Mutations of an antibody Fv against a Brachybacterium Lrp/AsnC family transcriptional regulator

The target was an Lrp/AsnC family transcriptional regulator from Brachybacterium.

Target sequence: MIVGFTVRVRDYAEASTVRATSFIEVEGRSTDRVIVQLRGFPEIQALHTTNGGWDLVAEIACPDLPAFDDVLRRIRSLDGVVNSETSLLLSSVLR

Starting Fv, numbered sequentially along each chain: VH: EVQLQESGPGLVKPGGSLSLSCAASGFTFSDSFMSWVRQTPERGLEWVAYILTNGATRYAPSTVKGRFTVSRDNAKNTLYLQMNSLTSEDTAVYYCAAEISPTKPYLYYWGQGTLVTVSS VL: DIQMTQSPASLSASVGDRVTITCRASENVRYLLAWYQQKPGKSPKLLVYNADKLEEGVPSRFSGSGSGTDFSLTISSLQPEDFATYYCQHAFKTPWTFGSGTKLEIK

Predicted starting complex, target first:
């Protein structure tokens, strides 16, 4: 499958077999800067602000585990990200 | 200098389809996130969609309603908008626009706009 | 969707006047807000980004302020070339939305 070149290309998420949820902690006043940076991640299907101990929640879809590892490293490398905790989704038990 | 040039104006009947293109020069197109924005006197400016450098897209769902597709050809420095099932509410001036940095999600470069008219 | 309410819808002022245009978001957009200027027959031009950062090449008489839901654009000494319509736009979440515009007329 070709991603991102022709008149019509399948949605990146439709080709993906690995799904995860990432909880992201940002330092102080960095939430807006981190949101802007995460917008450029095609792997992120949805991004939410949240209350409590985490600041952001990202829904992730990737084609394989090497791509998943890469997106985790890229998230943790963002300026303003203190920590992240990501859970790989194994089975859907209710839909 | 930087130029974004939309395809010429279009007239189409309700229910019809139209493809717009936007030719870019004077900047590194393949490094830029691109948007389509439309404008009417009644509704003002409406963001339609953006597309990332790798082709991933996000749309304004209430505006697009699944009828529009954005694509890009980085080798030809061209942005595209395919519009289907058009209604009179889609009559507007359509702009292509570019961001200059992934960290500044604002539209720095704009085309001159092209009028799309949907009428019987 | 986040609604952006601009006020006033139109304004007449004299050269040299100080004018202020306001923009209110229906939800907290933090500082992710821009101001654009559009002259008749032309496309919009970015003036201010991130609520208060002046884009390169924009005259220093323009300034932006605010965060959260309430924002303003001020022109400290109005010049004849400032005749235009001004729009705010948030970039907090999709869809991005614009204000309805403020038309500024120079007497």
């Amino acid at each position: 499958m070709i991603v991102g070149f022709t008149v019509r290309v399948r949605d990146y998420a439709e080709a993906s077999t690995v799904r995860a949820t990432s909880f992201i902690e940002v330092e102080g006043r960095s939430t807006d800067r981190v949101i802007v940076q995460l917008r450029g991640f095609p792997e992120i299907q949805a991004l939410h602000t949240t209350n409590g101990g985490w600041d952001l929640v990202a829904e992730i879809a990737c084609p394989d585990l090497p791509a998943f590892d890469d997106v985790l490293r890229r998230i943790r490398s963002l300026d303003g990200v203190v920590n992240s905790e990501t859970s790989l989704l194994l089975s859907s038990v209710l839909r | 200098e930087v130029q974004l040039q939309e395809s010429g104006p279009g007239l189409v009947k309700p229910g019809g389809s139209l493809s717009l293109s936007c030719a870019a020069s004077g900047f590194t197109f393949s490094d830029s996130f691109m948007s389509w924005v439309r404008q009417t006197p009644e509704r003002g400016l409406e963001w339609v969609a953006y597309i990332l450098t790798n082709g991933a897209t996000r749309y304004a769902p209430s505006t697009v309603k699944g009828r529009f597709t954005v694509s890009r050809d980085n080798a030809k420095n061209t942005l595209y908008l395919q519009m289907n099932s058009l209604t009179s509410e889609d009559t507007a001036v359509y702009y292509c626009a570019a961001e200059i940095s992934p960290t500044k999600p604002y539209l720095y470069y704009w085309g001159q706009g092209t009028l799309v008219t949907v009428s019987s | 969707d986040i609604q952006m309410t601009q006020s006033p819808a139109s304004l007449s002022a004299s050269v040299g006047d100080r004018v202020t245009i306001t923009c209110r978001a229906s939800e907290n957009v933090r500082y992710l807000l821009a101001w654009y200027q559009q002259k008749p027959g032309k496309s919009p031009k970015l003036l201010v980004y991130n609520a208060d950062k002046l884009e390169e090449g924009v005259p220093s008489r323009f300034s932006g302020s605010g965060s959260g839901t309430d924002f303003s654009l001020t022109i400290s000494s109005l010049q004849p070339e400032d005749f235009a319509t001004y729009y705010c736009q948030h970039a907090f979440k999709t869809p991005w939305t614009f204000g309805s515009g403020t038309k500024l007329e120079i007497k």

All structures and changes in binding described here were computed, and none was measured.

The first candidate carried VL Tyr31Gln in CDR-L1, where the tyrosine made a backbone hydrogen bond with target Asp32. Predicted binding was reduced. No reliable pose emerged, leaving the cause uncertain.

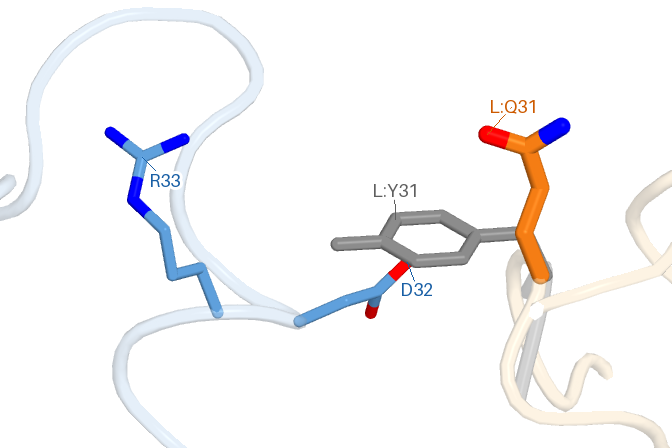
VL Tyr31Gln on the earlier pose near target Asp32 and Arg33, with the old side chain gray, the new one orange and target residues blue. Throughout, dashed lines are the polar contacts of just the one model drawn; only those that persist from model to model count as bonds in the text.

The second candidate combined VL Arg30Asn and Tyr31Asp. VL Arg30 had rested against target Thr31 and formed a salt bridge with Asp32, the partner of VL Tyr31. The pair reduced predicted binding, and the complex could not be modelled with confidence. Removing a positive charge and adding a negative one beside target Asp32 was plausibly unfavorable, although neither mutation was tested alone.

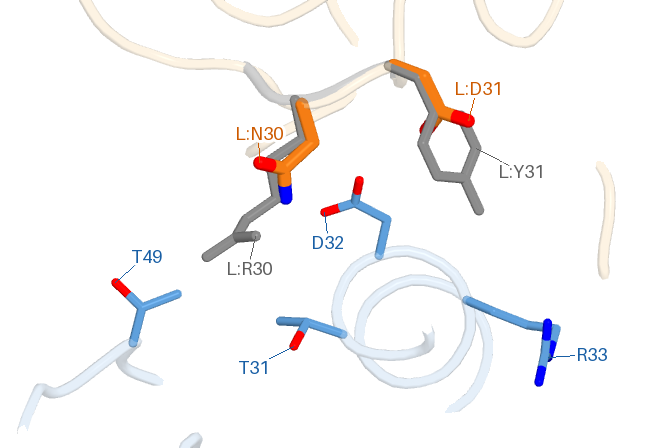
VL Arg30Asn and Tyr31Asp on the earlier pose, with target Thr31, Asp32, Arg33 and Thr49.

VL Tyr31Lys next replaced the same hydrogen-bonding tyrosine with a positively charged residue. Predicted binding was again reduced, with no dependable pose. A charge complementary to target Asp32 was apparently insufficient in this background.

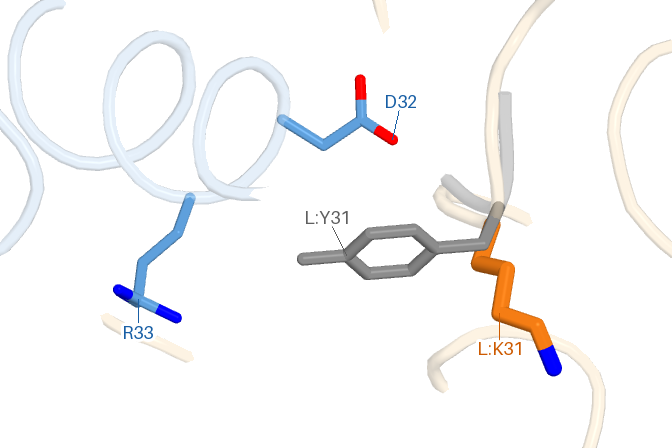
VL Tyr31Lys on the earlier pose, with target Asp32 and Arg33.

In CDR-H3, VH Thr103Asp altered a residue that only grazed target Val36. Predicted binding improved, and this candidate became the best design so far. The aspartate also just brushed Val36, so direct contacts did not explain the gain. Longer-range attraction to target Arg33 and Arg39 may have contributed.

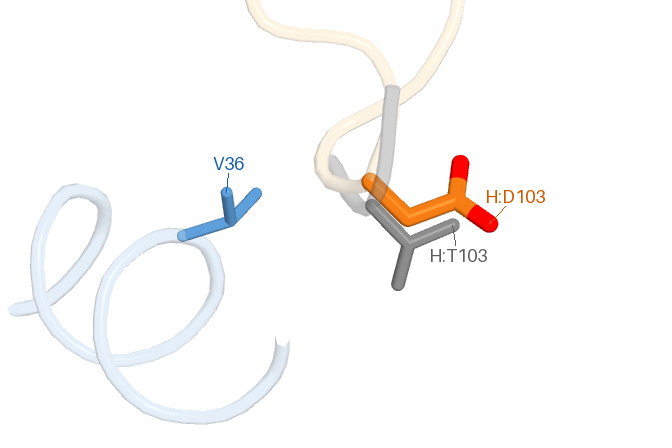
VH Thr103Asp beside target Val36.

Onto that design were added VH Phe33His and Lys104Asp. The CDR-H1 phenylalanine had lain against target Arg39 and Gly40, while the CDR-H3 lysine lightly touched Arg39. Together they improved predicted binding, and both were kept. VH His33 made only slight contact with target Arg39, as did VH Asp104 with Val36. Elsewhere, VH Leu52, Asn54 and Ala56 left target Pro42. VH Leu52 gained contact with target Arg39, VH Asn54 hydrogen-bonded to the Gly40 backbone, and VH Asp103 reached Arg33. Relief of charge repulsion or this rearrangement could have been responsible, but the mutations were not separated.

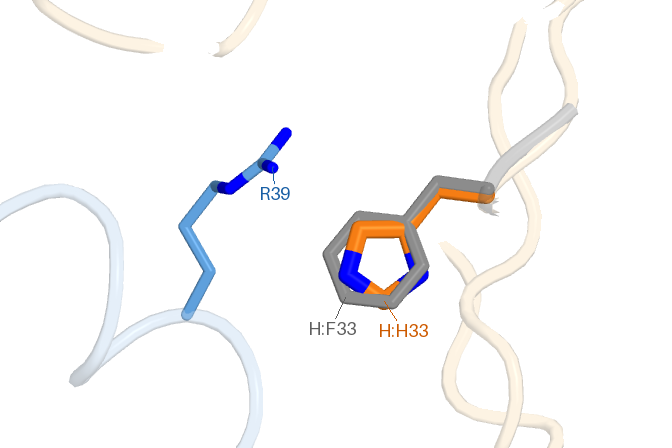
VH Phe33His near target Arg39, with the previous binder superposed on the new pose.

VL Tyr31Lys was then tested in the new background, where the tyrosine made only marginal contact with target Asp32. This time predicted binding was essentially unchanged, and the tyrosine stayed. The lysine made a backbone hydrogen bond with Asp32. The contrast with its earlier result suggested that tolerance here depended on the rest of the interface.

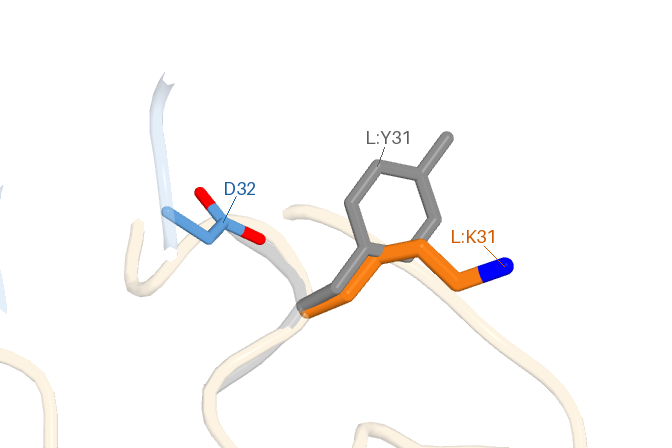
VL Tyr31Lys near target Asp32, with the previous binder superposed on the new pose.

VL Leu32Ile changed a CDR-L1 residue that sat against Asp32 and Val36 on the target helix. It left predicted binding about the same and was not adopted. Isoleucine retained only the Asp32 contact, so a similarly sized hydrophobic side chain appeared adequate.

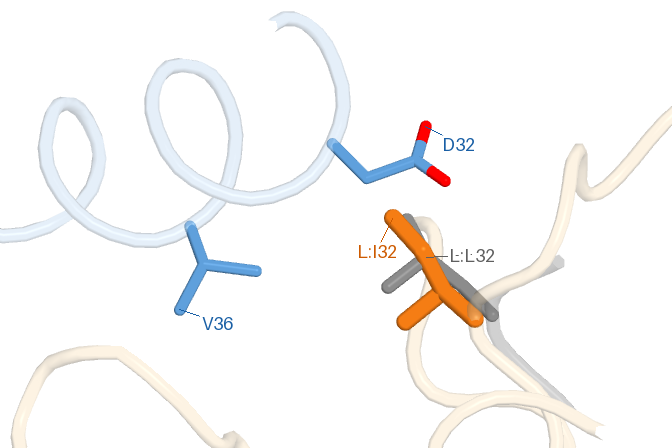
VL Leu32Ile with target Asp32 and Val36.

The next candidate, VH Asn54Pro, replaced the CDR-H2 residue that hydrogen-bonded to the backbone of target Gly40. Predicted binding was reduced. The proline leaned on target Pro42 instead, and VH Asp103 lost its packing against Arg33. Proline cannot donate a hydrogen bond, and its nonpolar contact probably failed to compensate.

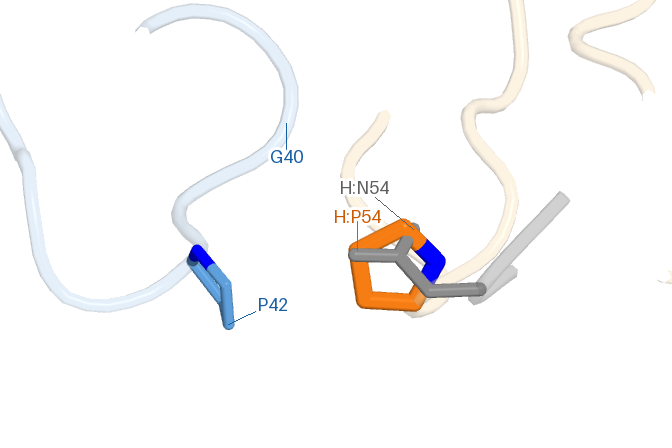
VH Asn54Pro with target Gly40 and Pro42.

VH Pro105Trp substituted the CDR-H3 proline that rested on target Val36. The reduction in predicted binding was large, and no trustworthy pose was obtained. The indole may have been too bulky to fit against the helix, or the loop may have needed the rigidity of proline.

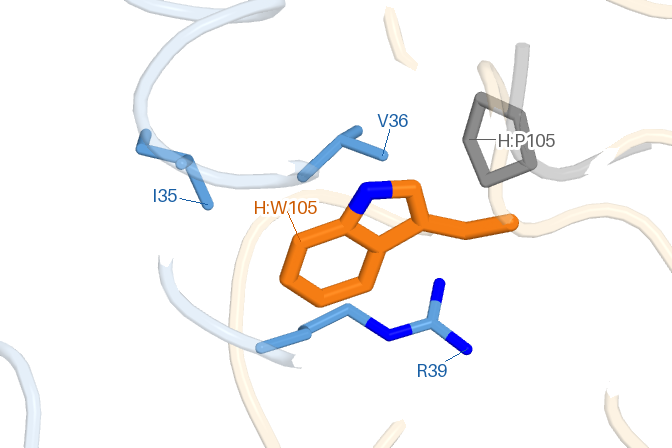
VH Pro105Trp with target Ile35, Val36 and Arg39.

In CDR-L3, VL Phe92Val shortened a side chain that contacted Thr49 on a target strand. Predicted binding was effectively unchanged, and phenylalanine was retained. Valine merely grazed target Ile35, while VH Arg58 gained a hydrogen bond to the target Arg39 backbone. Either the aromatic contact mattered little or the new bond offset its loss.

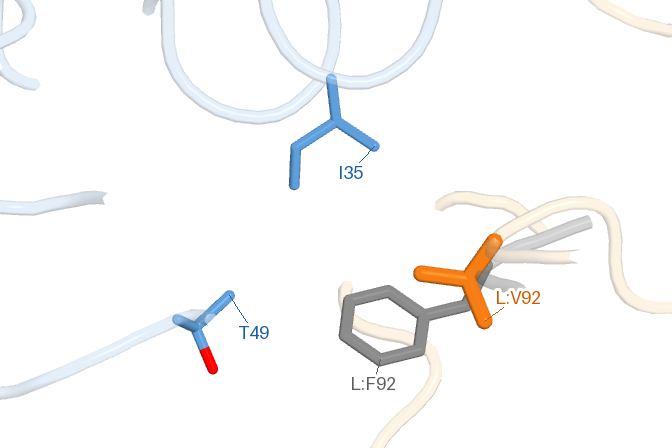
VL Phe92Val with target Ile35 and Thr49.

VL Trp96Gln, in the same loop, removed a ring that by then scarcely reached target Arg39. With predicted binding about level, the mutation was set aside. Glutamine touched Arg39 just as lightly, suggesting that this position contributed little.

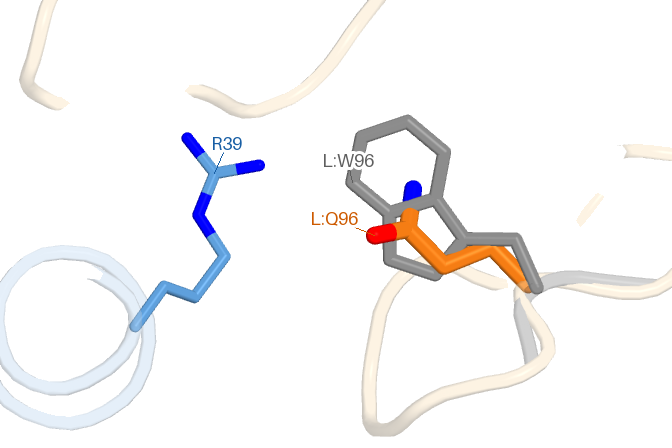
VL Trp96Gln near target Arg39, with the previous binder superposed on the new pose.

VH Ala56Val enlarged a CDR-H2 residue that had no persistent contact with the target. This improved predicted binding and gave a new best design so far. Valine packed against target Pro42, and VH Arg58 hydrogen-bonded to the target Arg39 backbone. The added methyl groups probably bridged a gap to the nonpolar proline ring while preserving the VH Asn54 hydrogen bond.

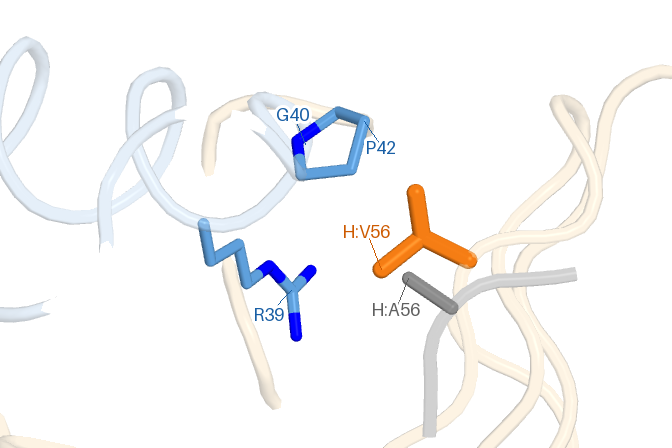
VH Ala56Val with target Arg39, Gly40 and Pro42.

From that design, VL Leu32Asp placed a carboxylate where leucine had contacted target Asp32 and Val36. Predicted binding was sharply reduced, and the pose became uncertain. Repulsion from Asp32 and the cost of burying a charge against Val36 were likely causes, consistent with the earlier tolerance of isoleucine.

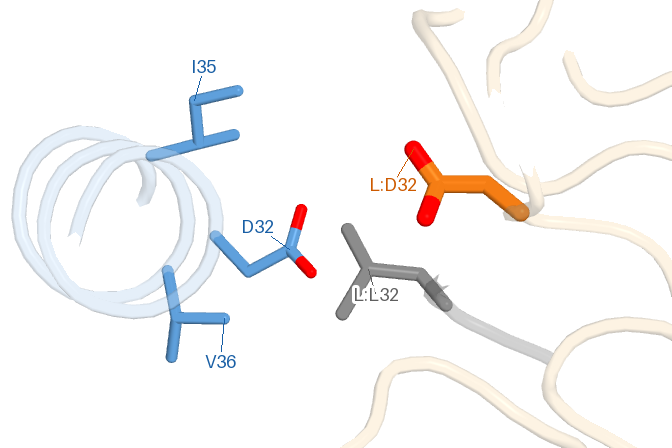
VL Leu32Asp with target Asp32, Ile35 and Val36.

Another candidate paired VH Leu52Ile with VL Phe92Leu, whose original side chains lay against target Arg39 and Thr49, respectively. The combination reduced predicted binding. The pose shifted, bringing VH Ile52 onto target Arg39 and Gly40 and VL Leu92 onto Ile35, while VH Gly55 and Thr57 hydrogen-bonded to the target Val7 backbone. These extra contacts did not explain the decline, which could not be assigned to either mutation.

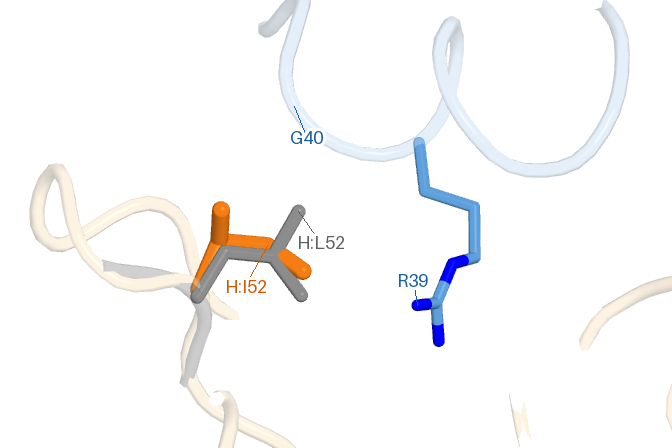
VH Leu52Ile near target Arg39 and Gly40, with the previous binder superposed on the new pose.

VH Asp103His was tested together with VL Leu32Phe. The aspartate had packed against target Arg33 and hydrogen-bonded to Gln37, and the leucine had contacted Asp32 and Val36. Predicted binding was reduced. In a shifted pose, VH His103 only skimmed target Val36, VL Phe32 covered Asp32, Ile35 and Val36, and VL Phe92 lost Thr49. The missing aspartate interactions, the larger ring or both may have been responsible.

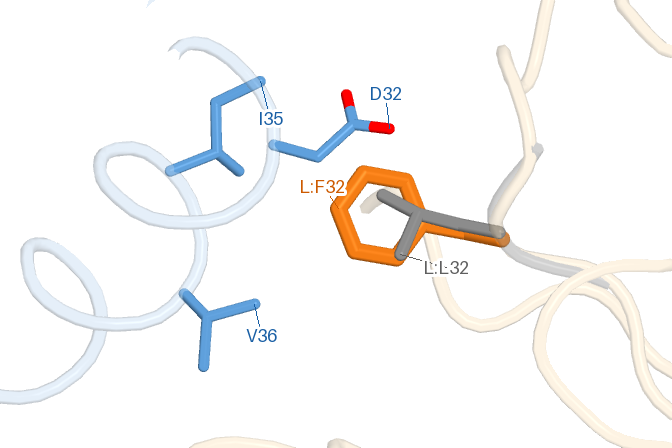
VL Leu32Phe with target Asp32, Ile35 and Val36, with the previous binder superposed on the new pose.

The best design overall carried VH Phe33His, Ala56Val, Thr103Asp and Lys104Asp, with VL unaltered. Its interface was modelled with confidence, and its predicted binding was greatly improved over the start.

Final sequence: VH: EVQLQESGPGLVKPGGSLSLSCAASGFTFSDSHMSWVRQTPERGLEWVAYILTNGVTRYAPSTVKGRFTVSRDNAKNTLYLQMNSLTSEDTAVYYCAAEISPDDPYLYYWGQGTLVTVSS VL: DIQMTQSPASLSASVGDRVTITCRASENVRYLLAWYQQKPGKSPKLLVYNADKLEEGVPSRFSGSGSGTDFSLTISSLQPEDFATYYCQHAFKTPWTFGSGTKLEIK

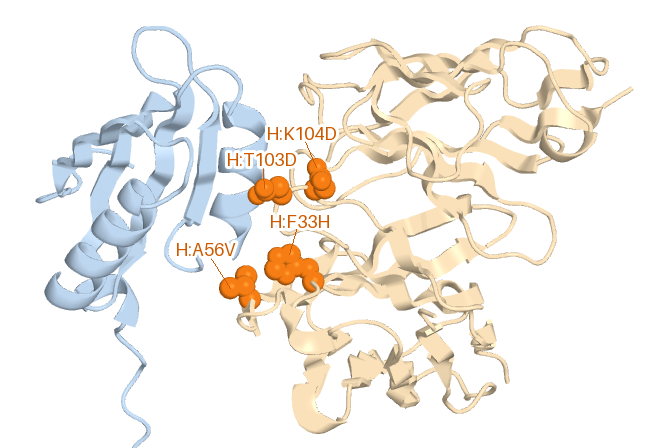
The final complex, with the target pale blue, the binder pale orange and the mutated side chains as orange spheres.

The predictions favored a binder matched to the mixed charges of the target helix from Thr31 to Gly40. Target Asp32 formed a salt bridge with VL Arg30, and target Arg39 formed one with VH Glu99 while also contacting VH Tyr50, Leu52 and Arg58. Target Arg33 and Gln37 suited an acidic residue at VH position 103. Target Val36 was best served by compact nonpolar side chains, namely VH Pro105 and VL Leu32, with isoleucine tolerated at the latter. At the end of the helix, the models favored a hydrogen-bond donor, VH Asn54, for the target Gly40 backbone and a small hydrophobic residue, VH Val56, for Pro42. VL positions 92 and 96 each tolerated a smaller side chain. The predictions argued against negative charge facing target Asp32, tryptophan at VH position 105 and proline at VH position 54.